Shaping a nanobody against a PIN domain protein

The target is a PIN domain-containing protein, or possibly one domain of it. The site spans one face of a helix and the neighboring strands and loops, and the binder is a nanobody of 122 residues.

Target sequence: MILHHLVLDAPTLVALSGNRQVSALIHRANFETETRLWVPALSVLEAERELLGITEHVGQLDVMHTVDLDYPAVLAVAQLSRDGVPPGIGAAIHAARHLPEWGADALIATVAPKAYEERGLPVLDLNR

Starting nanobody: QVQLVESGGGLVQAGASLRLSCAASGSISTDPLDIMGWYRQAPGKQRELVAAIWVTADFANYADSVKGRFTISRDRAKNMVYLQMNSLKPEDTAVYYCNFDGWVGDRSKESWGQGTQVTVSS

Modelled complex:
């Protein structure tokens, strides 16, 4: 049974190879069936634009579950962009608010916790 | 190593409330991946996760069967974790275990309490 739903954003995907806490989180998801990692497709694309090879890396990790970019997500990300939120972060915000609509609360796991200040979303700060 | 001691179990009627306490010895980690939680095991069943709290995020998750009725919380100053159980049902009858699931480097470091019996009569 999945109890923990964690959303990764673009800055965190860029940190896949270099951050011990990101690596530990992936390891937990491999060995603890209660934990699921979600990656918005737009966050993967934005991470790839910053660091070549992210799409292949994410694609090789069976624990990564992709969230498709549907039109409601496009609208949400576009609005957040007008407020200065980069698309790879905006996609994570939208996913966290809507992805576990069946009653599960999502937690954003991020190396960029300041991007989520004042948004009322729970954040797991991976820089600690 | 974290040591865990549960208390607060007992026999109650259906619809009643009960609060379980878990005393943790030592400092709770500042690792972002550390989780404290409550599991339960009824006779003849597998142990199941009931509620968990991500320690540094102070963020809780619940099994569907207890959502809305149970609340996990923490007192950092006292190194305590609580499970407030409201609207108890006979199906909640089990031994309840406190758990610490910490990550140090690349390895899980789990600690378990000895358990406290909760019995809910009709």
């Amino acid at each position: 049974m999945i109890l923990h739903h964690l959303v990764l954003d673009a800055p965190t995907l860029v940190a896949l190879s270099g951050n011990r806490q990101v690596s530990a989180l992936i390891h937990r998801a491999n060995f603890e069936t209660e934990t699921r990692l979600w990656v918005p497709a737009l966050s993967v694309l934005e991470a790839e634009r910053e660091l070549l090879g992210i799409t292949e890396h994410v694609g090789q990790l069976d624990v990564m579950h992709t969230v498709d970019l549907d039109y409601p997500a496009v609208l949400a990300v576009a609005q957040l962009s007008r407020d200065g939120v980069p698309p790879g972060i905006g996609a994570a915000i939208h996913a966290a608010r809507h992805l576990p609509e069946w009653g599960a609360d999502a937690l954003i796991a991020t190396v960029a916790p300041k991007a989520y200040e004042e948004r009322g979303l729970p954040v797991l700060d991976l820089n600690r | 190593q974290v040591q865990l001691v549960e208390s607060g179990g007992g026999l109650v009627q259906a619809g009643a409330s009960l609060r379980l306490s878990c005393a943790a010895s030592g400092s709770i980690s500042t690792d972002p991946l550390d989780i404290m939680g409550w599991y339960r095991q009824a006779p003849g069943k597998q142990r199941e996760l009931v509620a968990a709290i991500w320690v540094t995020a102070d963020f809780a998750n619940y099994a569907d069967s207890v959502k809305g009725r149970f609340t996990i919380s923490r007192d950092r100053a006292k190194n305590m974790v609580y499970l407030q159980m409201n609207s108890l049902k006979p199906e909640d009858t089990a031994v309840y275990y406190c758990n610490f699931d910490g990550w140090v480097g690349d390895r899980s470091k789990e600690s378990w309490g000895q358990g406290t019996q909760v019995t809910v009569s009709s």

At the start, the nanobody's CDR2 loop covers the target's His4 and a patch of leucines, while CDR1 and CDR3 meet the helix around the target's Arg28. All structures and outcomes here come from comparing computed models, and none is measured. Each design mutates the running best, initially the starting nanobody, so mutated residues always belong to the binder.

The first design is P32A+W54Y. Pro32 rests against the target's Gln21, Leu124 and Arg128, while Trp54 hydrogen-bonds to the target's His4 and covers its Leu6, Leu107 and Leu124. The pair ranks worse than the start. Ala32 touches only Leu124 and Leu126 on the target, and Tyr54 loses Leu6 and the hydrogen bond, suggesting that the smaller side chains fit less completely.

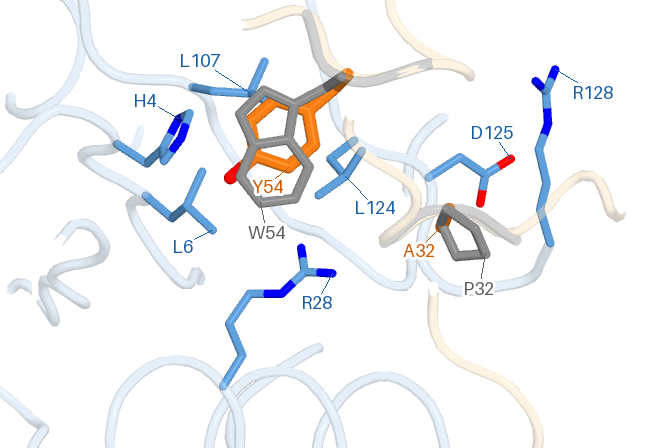
W54Y+P32A near the target's His4, Leu6 and Leu124, with old side chains in gray, new ones in orange and target residues in blue. The close-ups each come from a single predicted structure, whose polar contacts are dashed; a bond that most other predictions lack is treated as absent in the text.

L33Y+T56R replaces Leu33, which sits on the target's Ala24 and Leu25 and bonds through its backbone to Arg28, and Thr56, which grazes the target's Leu124. It is predicted to destabilize the complex greatly. No reliable binding arrangement emerges, perhaps because tyrosine is too large to lie against the helix.

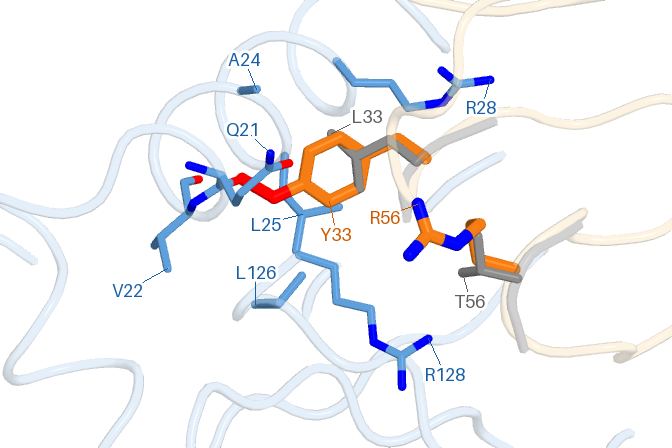
L33Y+T56R with the target's Ala24, Leu25 and Arg28.

P32D+F59Y+N61D changes Pro32 along with two CDR2 residues. Phe59 lies across the target's Asp105, Ala106, Leu107 and Pro122, and Asn61 touches the target's Leu3 and hydrogen-bonds to its His4. The result is computed to be highly unfavorable. The nanobody's placement is uncertain, though added negative charge near hydrophobic surface is a plausible cost.

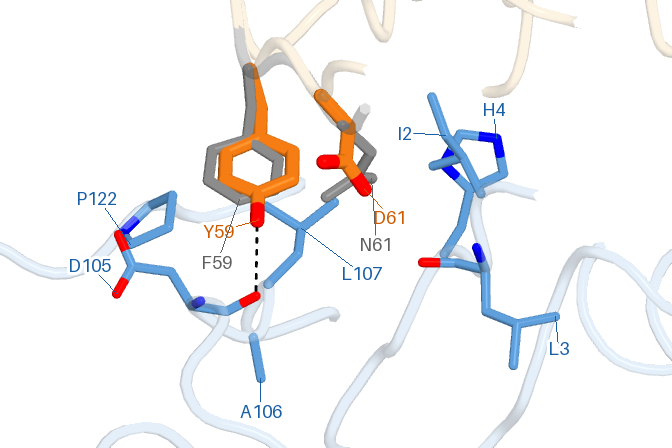
F59Y+N61D beside the target's Leu3, His4, Asp105 and Leu107.

L33Y+T56H+D101H revisits Leu33 and Thr56 and also alters Asp101 in CDR3. That aspartate holds the target's Arg28 by a salt bridge and a backbone hydrogen bond, but lies near the target's similarly charged Glu32. This design ranks far worse. With no dependable structure, crowding around Arg28 is only a guess at the cause.

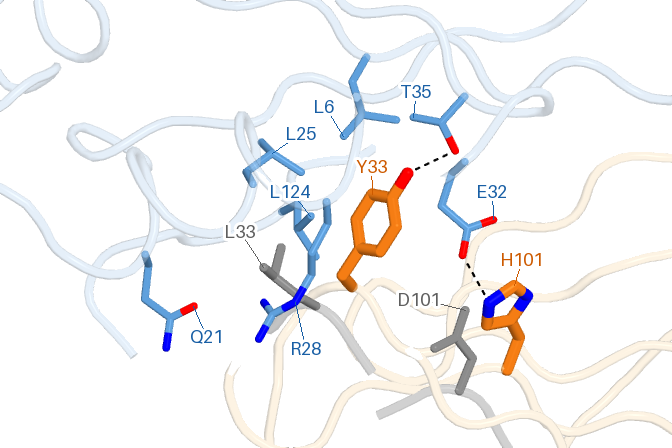
L33Y+D101H around the target's Leu25, Arg28 and Glu32.

I35Q+D101H pairs the same histidine with a change at Ile35, which nestles against the target's His4 and Arg28. It is expected to hurt badly. Gln35 hydrogen-bonds to both residues, but His101 only brushes Arg28, and the binder's Trp54 loses its bond to His4. The new polar contacts apparently cannot repay the lost ones.

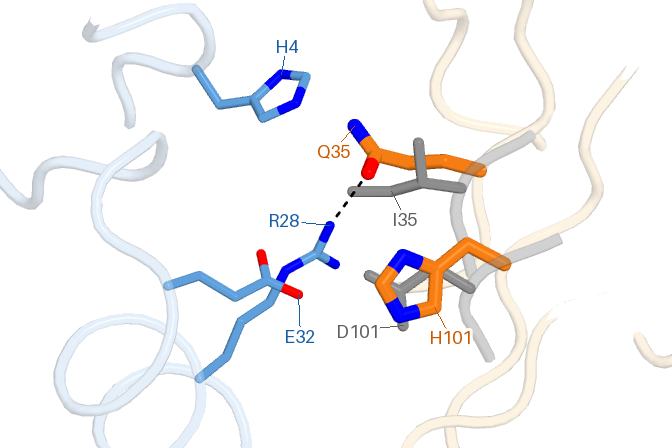
I35Q+D101H with the target's His4, Arg28 and Glu32.

T30L+P32Y+I35D stays within CDR1, where Thr30 skims the target's Arg128 and both Pro32 and Ile35 press into the interface. It ranks far worse than the running best. The model offers no trustworthy contacts, but placing a charge in isoleucine's snug position would probably be costly.

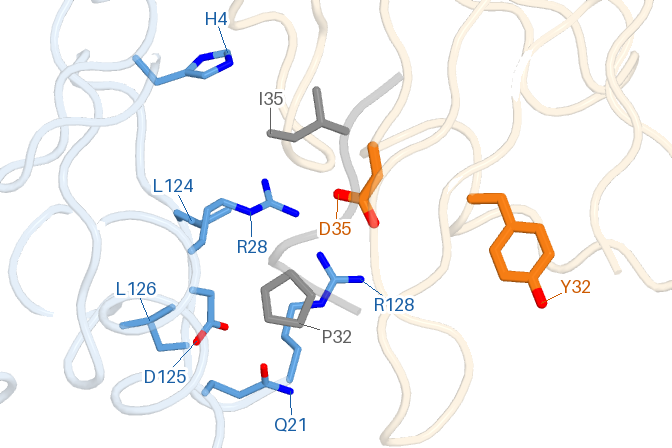
P32Y+I35D overlaid on the earlier design's pose, near the target's His4, Gln21, Arg28 and Arg128.

L33Y+I35Y+D101Y puts tyrosine at three positions that all contact the target's Arg28. It is predicted to be strongly destabilizing. The nanobody cannot be placed with confidence, and three large rings may be more than the space around one arginine allows.

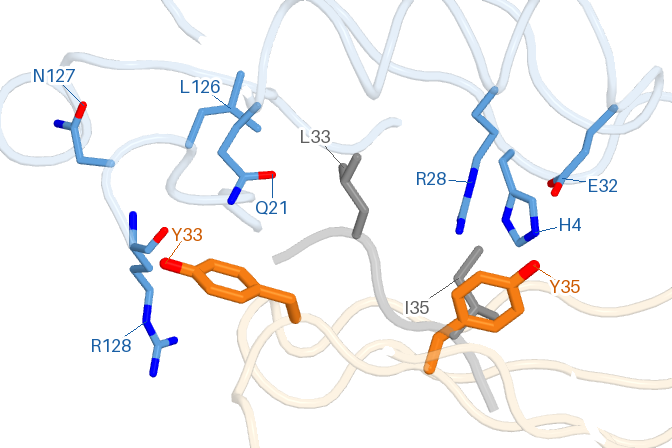
L33Y+I35Y superimposed on the earlier design's pose, by the target's His4, Gln21 and Arg28.

W54I+N61W exchanges both residues that hydrogen-bond to the target's His4. The combination is computed to be very unfavorable. Its geometry is unresolved, although isoleucine cannot supply tryptophan's hydrogen bond or broad face, and position 61 may lack room for a large ring.

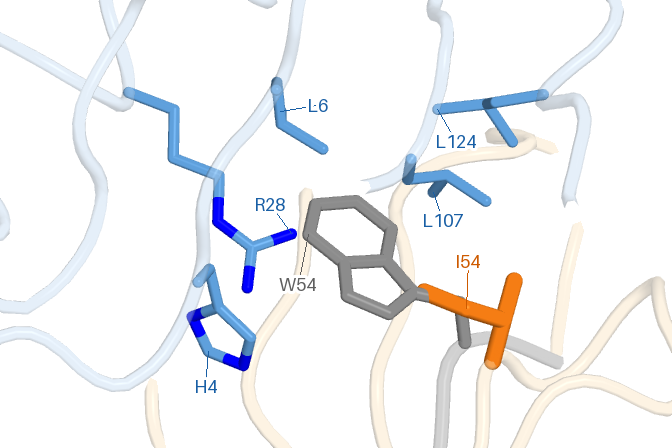
W54I among the target's His4, Leu6, Leu107 and Leu124.

A52I+D101F enlarges Ala52, in faint contact with the target's His4, and replaces the aspartate paired with the target's Arg28. It is expected to hurt substantially. No convincing complex results, possibly because a phenyl ring cannot hydrogen-bond to the arginine.

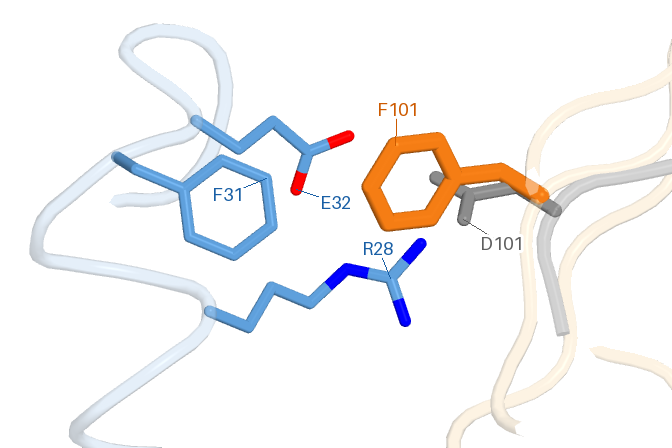
D101F next to the target's Arg28, Phe31 and Glu32.

P32K+T56D puts charges where Pro32 meets the target's Gln21, Leu124 and Arg128 and where Thr56 grazes that same leucine. It ranks worse. Lys32 bonds to the backbone of the target's Asp125 but sits close to Arg128, where repulsion may outweigh the gain. Asp56 remains at the fringe.

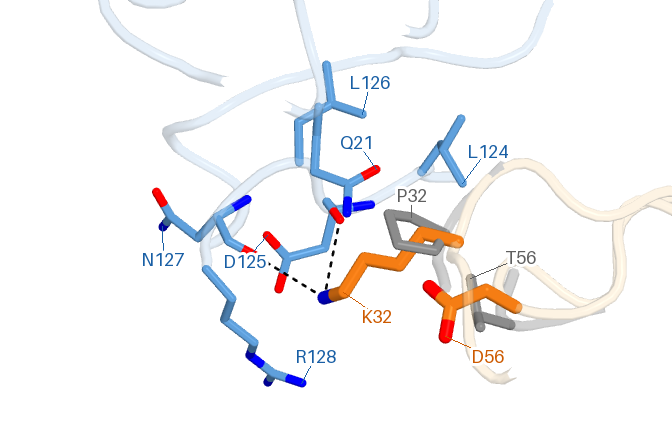
P32K+T56D near the target's Leu124, Asp125 and Arg128.

V104D+S108R alters two CDR3 residues: Val104 has no lasting contact, and Ser108 just reaches the target's Glu32. The pair is predicted to stabilize the complex and becomes the running best. Asp104 forms a salt bridge with the target's Arg20, and Arg108 forms one with Glu32. The binder's Trp103 also gains contact with the target's Phe31. Matching the charges along the helix probably helps, though neither mutation is tested alone.

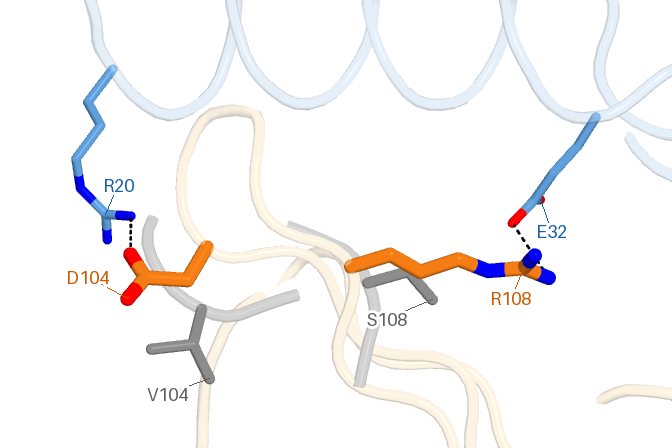
V104D+S108R with the target's Arg20 and Glu32.

On that background, W54Y+D104E+G105Y changes the tryptophan on the leucine patch, the newly paired aspartate, and Gly105, which lightly touches the target's Arg20, Ala24 and His27. It ranks far worse. Tyr105 leans on Arg20, but Glu104 makes no salt bridge, and Tyr54 again loses the target's Leu6 and the bond to His4. Keeping a residue's charge or aromatic character seems not to guarantee its fit.

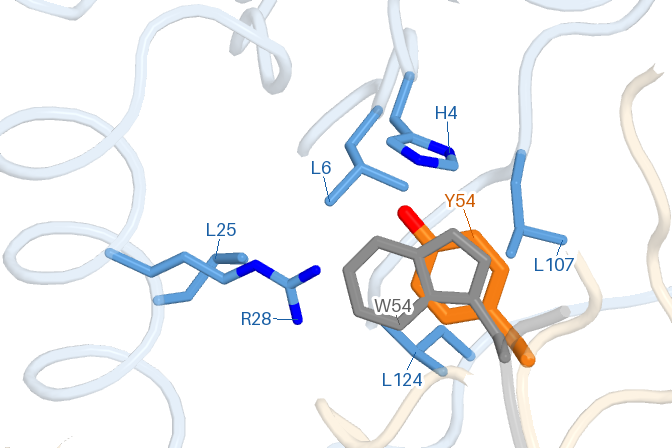
W54Y against the target's His4, Leu6, Leu107 and Leu124.

M36F+D101S changes Met36, which has no persistent target contact, and Asp101, between the target's Arg28 and Glu32. It is computed to be favorable, and both mutations carry forward. Phe36 makes no lasting contact either, while Ser101 hydrogen-bonds to Arg28 through both side chain and backbone. Serine probably relieves repulsion from Glu32 without the bulk of the rings tried here, though Phe36 may contribute indirectly.

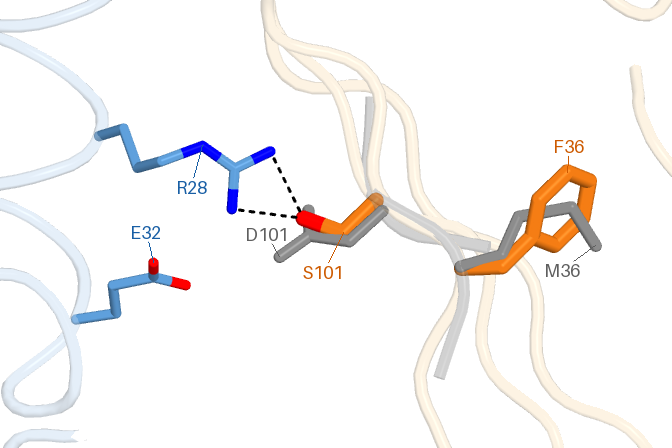
M36F+D101S with the target's Arg28 and Glu32.

D34S+K109Y replaces Asp34 and Lys109, neither of which steadily touches the target. The design is expected to hurt and is set aside. The new residues also stay clear, yet the binder's Ser101 loses both bonds to the target's Arg28, which may reflect a shift in loop shape.

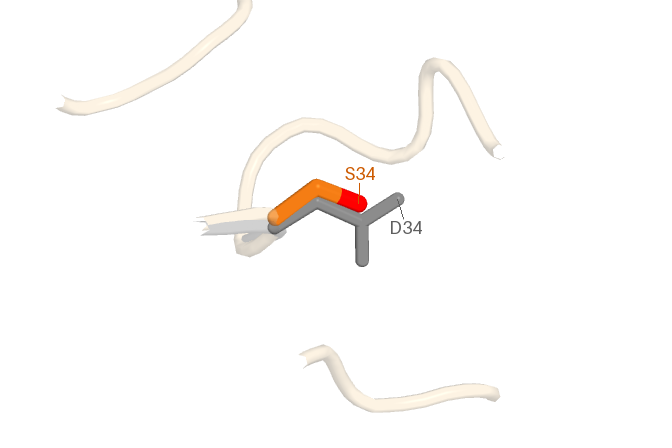
D34S, with no target residue near enough to draw.

T30E+D31N+K109Y combines the same tyrosine with changes at Thr30 and Asp31, and all three positions lack stable target contacts in the running best. It ranks better, and all three mutations are kept. None engages the target, although the binder's Pro32 gains contact with the target's Leu126. The contacts do not clearly explain the improvement.

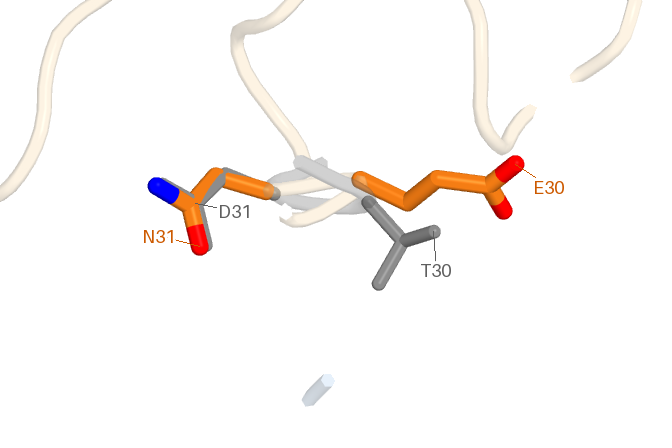
T30E+D31N, with no target residue within drawing range.

I35W+N61S enlarges Ile35, against the target's His4 and Arg28, and shrinks Asn61, against its Leu3 and His4. It is predicted to destabilize the complex severely. Trp35 keeps isoleucine's partners, but Ser61 hardly reaches the target. Ser101's side-chain bond and Asp104's salt bridge also vanish from the binder, so the larger ring may be displacing CDR3.

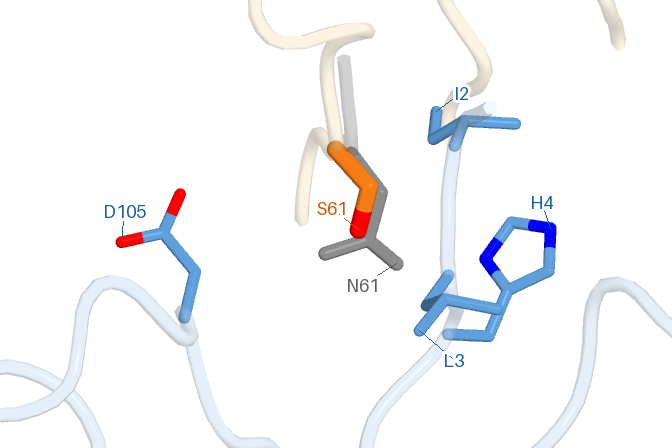
N61S beside the target's Leu3, His4 and Asp105.

The overall best design carries T30E+D31N+M36F+D101S+V104D+S108R+K109Y. It ranks far better than the start, and its interface is predicted with confidence.

Final nanobody: QVQLVESGGGLVQAGASLRLSCAASGSISENPLDIFGWYRQAPGKQRELVAAIWVTADFANYADSVKGRFTISRDRAKNMVYLQMNSLKPEDTAVYYCNFSGWDGDRRYESWGQGTQVTVSS

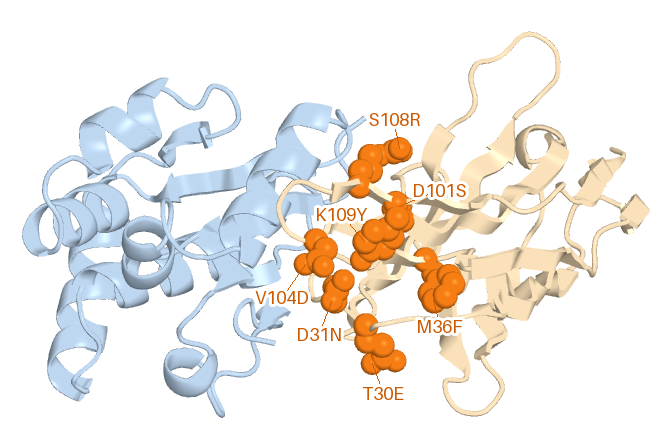
The whole final complex, with the target in pale blue, the binder in pale orange and side chains that differ from the start as orange spheres.

The predictions favor keeping the binder's largely hydrophobic center. In CDR2, that means Trp54 and Phe59 over the target's leucine patch, with Trp54 and Asn61 hydrogen-bonding to its His4. In CDR1, it means the compact, nonpolar Pro32, Leu33 and Ile35. Every design that changes one of these ranks worse, although each carries several mutations, so individual blame is uncertain.

In CDR3, the predictions favor a small polar residue at 101 facing the target's Arg28, Trp103 against the helix, and aspartate at 104 facing the target's Arg20. The binder's Arg108 has a less settled role, since in the final model it lies on the target's Phe31 and no longer bridges to Glu32. The models suggest avoiding large rings around the target's Arg28, charges at binder positions 32 and 35, and substitutions that give up the hydrogen bonds to the target's His4.